# Antibody substitutions against a Streptomyces phosphopantetheine attachment domain

The target is a Streptomyces protein domain annotated as a phosphopantetheine attachment site. Its sequence is: MTEDSVLKAVLAAVREVAPGAEISDDTALIAQRVIDSLSLLSLVSLLEKEFSVTIRDSEILPAHFESPLAVRAFLKSKGC

The binder is an antibody Fv that starts as: VH: QVQLQESGPGLVKPSETLSLTCTVSGFSVSSDDWHWVRQAPGKGLEWLGVILKVGRTSYNTPFTSRLTISVDTSKNQFSLKLSSVTAADTAVYYCARSDRAVLDHWGQGTLVTVSS VL: EIVLTQSPDFQSVTPKEKVTITCRASQSIRDSLHWYQQKPDQSPKLLIKHASTLESGIPSRFSGSGSGTDFTLTINSLEAEDAATYYCQQSFILPITFGQGTKLEIK

In silico complex, binder last:
């Protein structure tokens, strides 16, 4: 079983909104400015489509999106 | 070169809907993120919201129930509708483009007055 | 929501002098702070992006510095055409917010 299929989808989505960025599982997406407030919303939109979930504006928090691993954990909490 | 031009009625009655259009030239409206910002007479700048190239919108908290931003790709335009207006909504309204969350191109602005 | 507080609200300055305007964020915004100039009856114009990067076409007498919570816009050798209101803007967290503005007048 591929335990990281959610993580792979997250990495792909991050690469789409931040082309050319060097990213790994624990890259500090916000702290290293890989994503900004608007590209974060674009990332959320891609993830909603990929996983068929709704992510409310109140759930778009730095703790949930600070790294690909954090995003993965958040998506798992949404049932992905 | 990207150029932005706001258009719409300059006078709106209280309780009605303020409707503005921004016409984009020199670039495709579907390629970037587009914002509305307003400025009440003698006051500072207030961000209203954005529509992203991926189609998602985000609105400033006071406007979440009244504001709609949309895109018309066939006319290369994006628009603002603000419902249930009062005198407090009297302002110059600007459309703007962003590049990585920086508002680098602005329209010239249009004054909308809310009055009976 | 991130509050940006500018200082001063108003400043009357002599041409050729150095002007410093500050912007303080209510929490760290890294370098996601941008500066705009607005002349009377005109739309805002981008001056500085990401705290310190000068926008193309902006005179080199404008510079920006800072990171975290404290940011500065500097105008070296002020010119008469620099009379305007200046705004800082953060893009770190939505909603996007602006400072209250700093109005510069020429003596």

The site comprises target S37, L38, L41, S42, S45 and P62 in helices, and I30, A31, R33 and D36 in loops. Numbering runs sequentially along each chain and follows no antibody scheme. All structures and binding outcomes here are computed, not measured. Each design is built on and compared with the best so far, called the baseline.

1. Heavy-chain A101, in CDR-H3, rests against target L38. Should A101L bind worse than the baseline? Yes, it is predicted to bind far worse. The modelled complex has no reliable arrangement, so the new contacts are unknown, but the space beside L38 may be too tight for leucine.

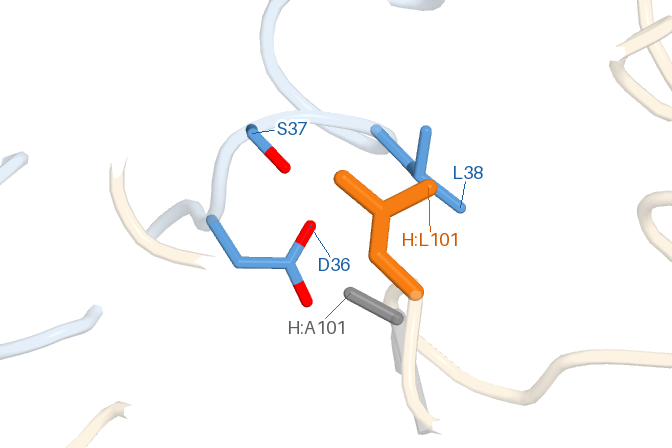
Heavy-chain A101L is overlaid on the baseline pose, with the old side chain gray, the new one orange, and target D36, S37 and L38 blue. The close-ups each come from a single predicted structure, whose polar contacts are dashed; the text follows the consensus of the predictions, so the two can differ.

2. Heavy-chain L52, in CDR-H2, touches target L38, L41 and S42, while light-chain D31, in CDR-L1, forms a salt bridge with target R33. Is L52K/D31N likely to harm binding? Yes, severe harm is predicted. No dependable pose emerges. A charge among the target's leucines could be costly, as could losing the salt bridge, and this design cannot separate the two.

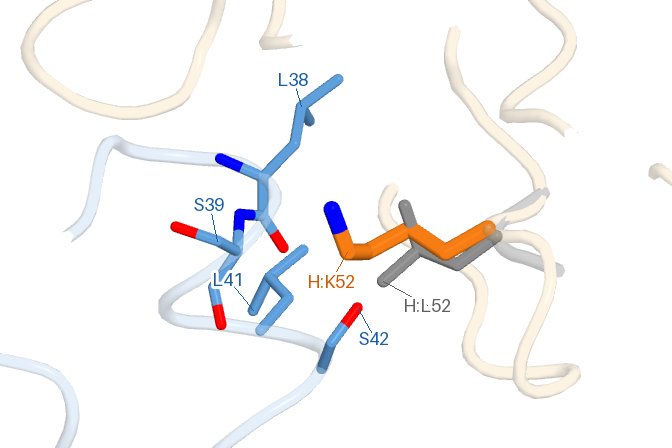
Heavy-chain L52K is overlaid on the baseline pose beside target L38, L41 and S42.

3. In CDR-H2, heavy-chain V54 touches target S42, and heavy-chain R56 lies against target L41 and S45 while forming salt bridges with E48 and D57. Would you rate V54F/R56H positive, negative or null for affinity? Strongly negative, by prediction. The antibody cannot be placed with confidence, perhaps because of added bulk, lost charge pairing or both.

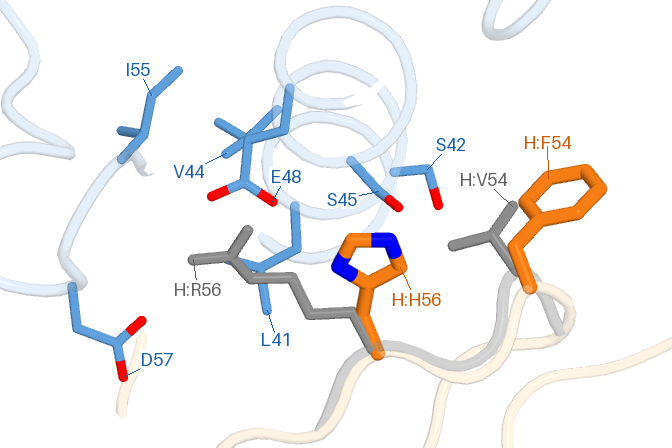
Heavy-chain V54F/R56H is overlaid on the baseline pose near target L41, S42, S45, E48 and D57.

4. Light-chain R30, in CDR-L1, contacts target A31. Does R30I gain or lose affinity? It gains predicted affinity and becomes the baseline. Isoleucine touches the same alanine, so the contacts alone do not explain the gain, though a nonpolar side chain plausibly suits that neighbor better than a charged one.

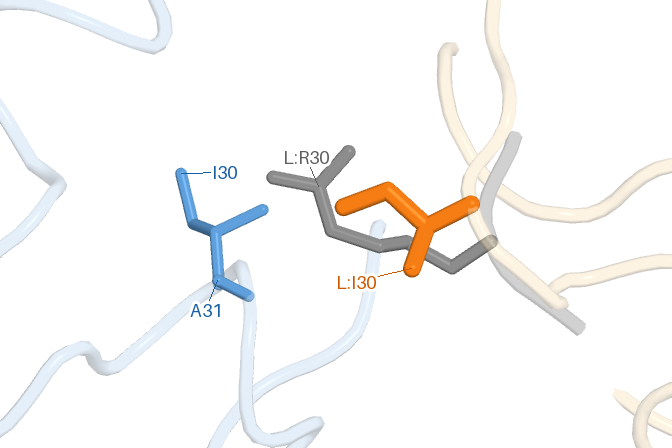
Light-chain R30I is shown with target I30 and A31.

5. Light-chain L94, in CDR-L3, sits against target S37, L38 and L41. How does L94W stack up against the baseline? Far behind it in predicted binding. Its pose is uncertain, and the large indole ring may not fit where leucine meets the helix.

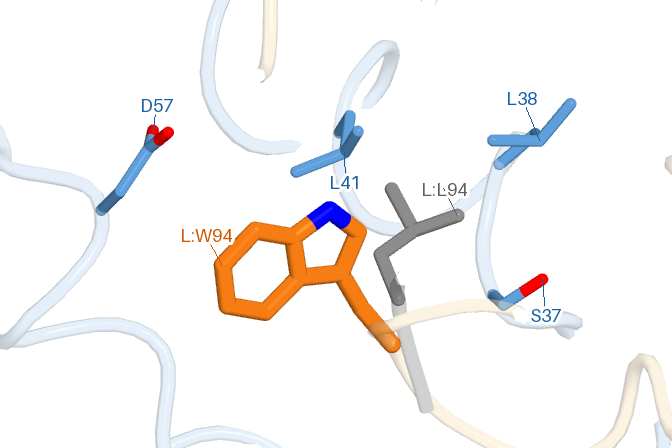
Light-chain L94W is shown with target S37, L38, L41 and D57.

6. L94Y puts a smaller aromatic at the same light-chain position, replacing the leucine that meets target S37, L38 and L41. Should it bind worse than the baseline? Yes, much worse in the prediction. Again there is no trustworthy pose. The two results suggest that this spot suits leucine's size and shape better than a broad, rigid ring.

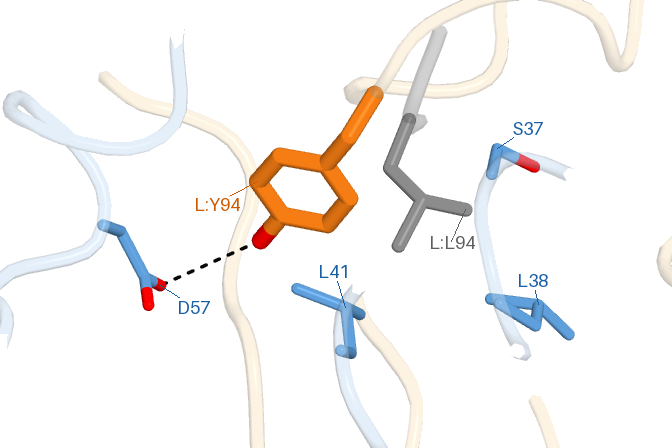
Light-chain L94Y appears beside target S37, L38, L41 and D57.

7. Heavy-chain R56 now touches target L41 and pairs with E48 and D57. Is R56H alone likely to be harmful? Yes, binding is expected to weaken. Histidine keeps the L41 contact, and light-chain F92 gains one with target P62, but the salt bridges disappear. A shorter, mostly neutral side chain probably cannot replace them.

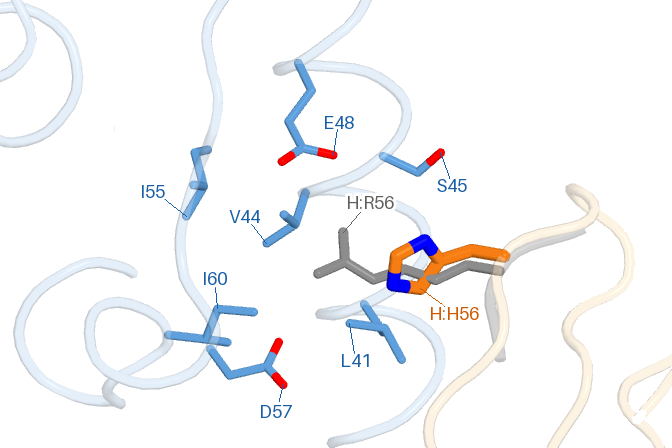
Heavy-chain R56H is shown with target L41, S45, E48 and D57.

8. Heavy-chain L52 nestles against target L38 and L41. Is L52M positive, negative or null for affinity? The computed effect is strongly negative. No reliable complex is available to explain why. Methionine is also hydrophobic, so leucine's branched shape may matter as well as its nonpolar character.

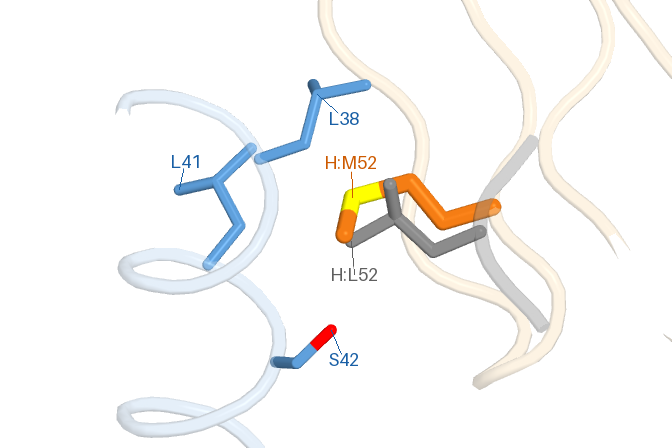
Heavy-chain L52M is shown with target L38, L41 and S42.

9. Heavy-chain R56 meets target L41 and bridges to E48 and D57. Does R56L gain or lose affinity? It is predicted to lose a great deal. The binding geometry is unresolved, but leucine cannot pair with either acid and presumably offers too little in exchange.

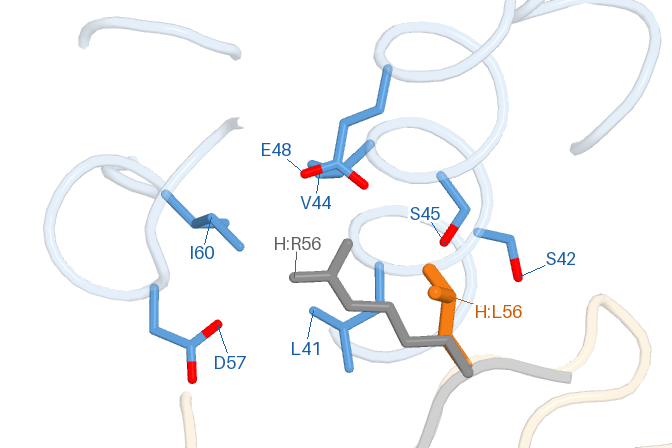
Heavy-chain R56L is overlaid on the baseline pose near target L41, S45, E48 and D57.

10. Heavy-chain R100, in CDR-H3, only grazes target D36, while light-chain S91, in CDR-L3, makes a backbone hydrogen bond to target S37. How does R100F/S91K compare with the baseline? It falls behind in modelled binding. The phenylalanine touches target S39. The lysine contacts target D36 and L38, forms a salt bridge with D36 and retains backbone bonding to S37. These added contacts do not explain the decline. Partly burying lysine may cost more than it returns, but neither substitution is tested alone.

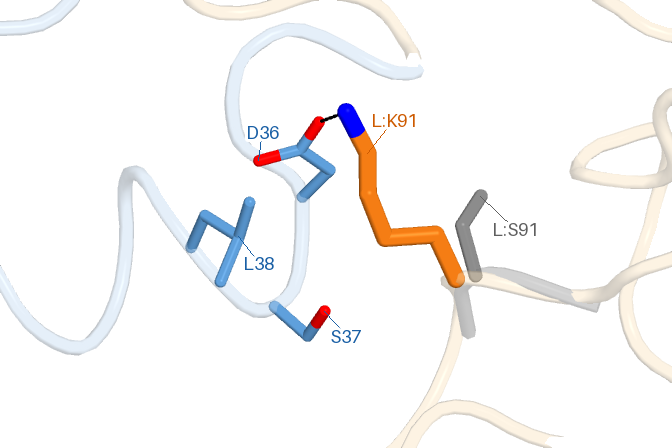
Light-chain S91K is shown with target D36, S37 and L38.

11. Light-chain I96, in CDR-L3, has no consistent contact with the target. Is I96F likely to hurt binding? No, a large benefit is predicted, and it joins light-chain R30I in the baseline. Phenylalanine reaches target L38, probably filling space that isoleucine leaves open. That apparently outweighs the contacts lost between heavy-chain V50 and target L38, and between light-chain L94 and target S37.

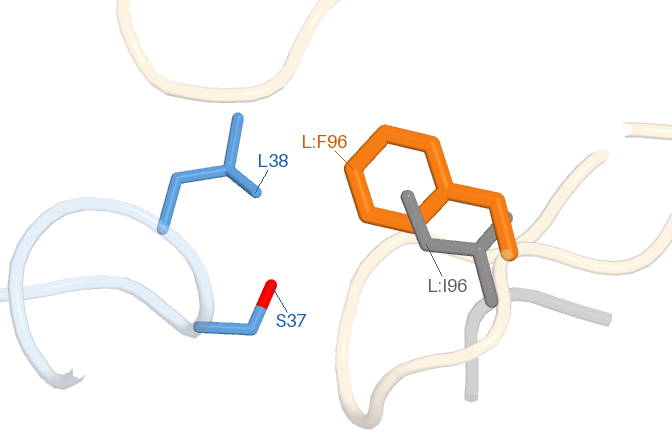
Light-chain I96F is shown with target S37 and L38.

12. In this baseline, heavy-chain R56 touches target L41, hydrogen-bonds to S45 and forms a salt bridge with E48. How would you rate R56Y for affinity? Strongly negative, according to the prediction. Tyrosine retains only the L41 contact, so the likely cost is losing the polar interactions with nothing to compensate.

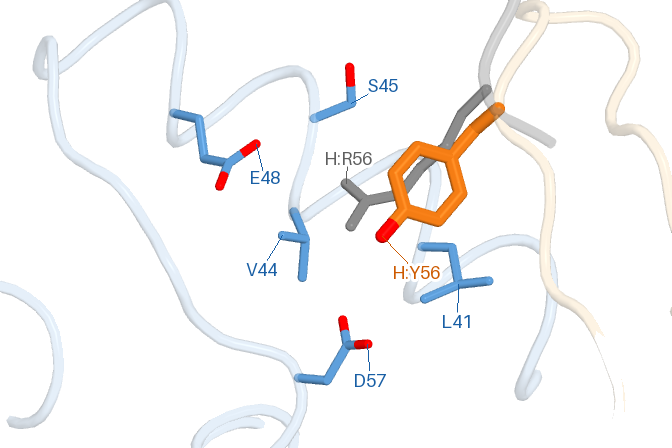
Heavy-chain R56Y is shown with target L41, S45 and E48.

13. Heavy-chain R100 brushes target D36, and light-chain F96 lies against target L38. Does R100G/F96R gain or lose affinity? Predicted affinity drops sharply. There is no credible pose to inspect. Trading the ring beside L38 for a charge is a plausible cause, although glycine could also loosen CDR-H3.

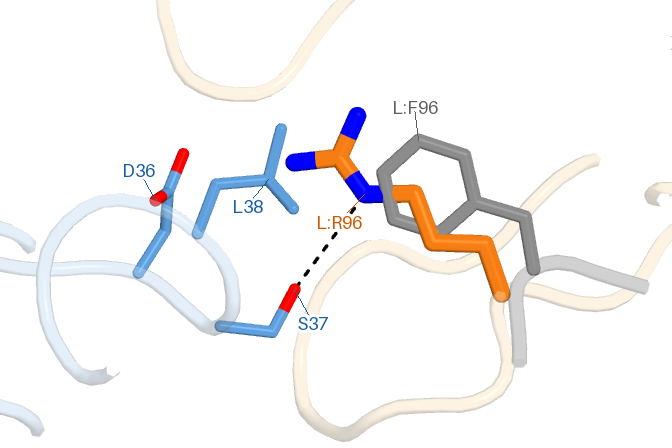
Light-chain F96R is shown with target D36, S37 and L38.

14. Heavy-chain R100K keeps the positive charge at a position that makes only glancing contact with target D36. Where does it stand against the baseline? Roughly level in predicted binding, and arginine stays. Lysine skims D36 in the same way, which suggests that either basic residue serves at this edge of the interface.

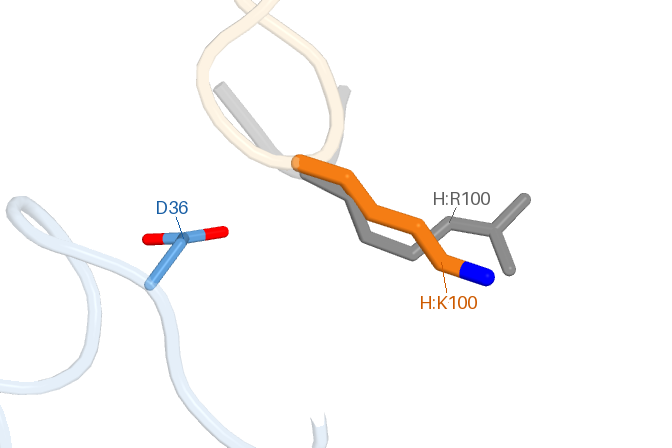
Heavy-chain R100K is shown with target D36.

15. Heavy-chain V54 rests on target S42, while heavy-chain R56 engages target L41, S45 and E48. Should V54N/R56V bind worse than the baseline? No, it is predicted to bind better, and both substitutions are kept. Asparagine hydrogen-bonds to S42, while valine only grazes L41 and S45 and forms no salt bridge. Light-chain F92 gains contact with target P62. At target R33, light-chain D31 loses its packing and light-chain H50 its hydrogen bond. The new bond to S42 and a small shift in the interface may offset the loss of arginine, but neither substitution can be credited alone.

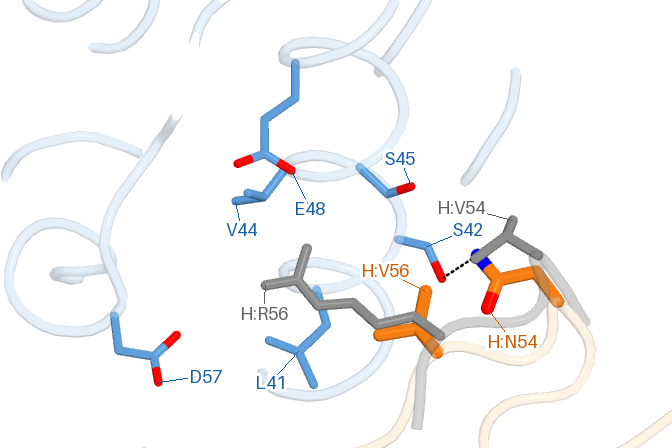
Heavy-chain V54N/R56V is shown with target L41, S42, S45 and E48.

The best design overall carries heavy-chain V54N/R56V and light-chain R30I/I96F. It has a confidently modelled interface and is predicted to bind far better than the start. Its sequence is: VH: QVQLQESGPGLVKPSETLSLTCTVSGFSVSSDDWHWVRQAPGKGLEWLGVILKNGVTSYNTPFTSRLTISVDTSKNQFSLKLSSVTAADTAVYYCARSDRAVLDHWGQGTLVTVSS VL: EIVLTQSPDFQSVTPKEKVTITCRASQSIIDSLHWYQQKPDQSPKLLIKHASTLESGIPSRFSGSGSGTDFTLTINSLEAEDAATYYCQQSFILPFTFGQGTKLEIK

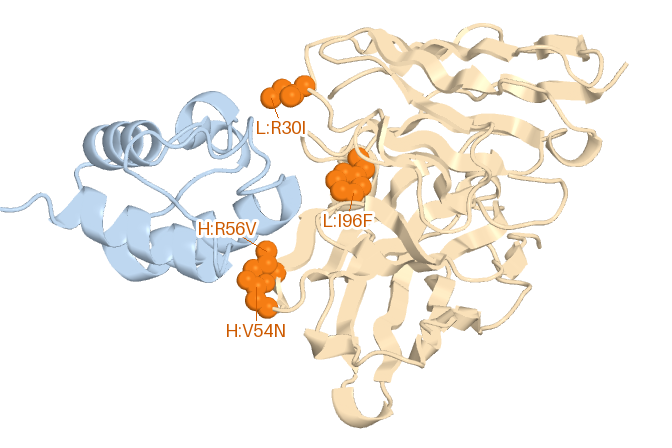
The final complex shows the target in pale blue and the binder in pale orange, with side chains that differ from the start as orange spheres.

The predictions favor a closely fitted, largely nonpolar surface around target L38 and L41. Heavy-chain L52 and light-chain L94 meet both leucines, while light-chain F96 and heavy-chain D33 and A101 surround L38. Light-chain S91 adds a backbone hydrogen bond to target S37.

Around that center, they favor light-chain isoleucine at position 30 against target A31. Light-chain D31 and H50 meet target R33, and light-chain F92 and I93 cover target P62. Heavy-chain position 100 accepts arginine or lysine. Heavy-chain position 56 prefers arginine to histidine, leucine or tyrosine when changed alone, yet valine there does better still when paired with a hydrogen-bonding asparagine at heavy-chain 54.

The predictions argue against leucine at heavy-chain 101, methionine at heavy-chain 52 and large aromatics at light-chain 94. They also disfavor new positive charges beside target L38, though that evidence comes only from paired substitutions.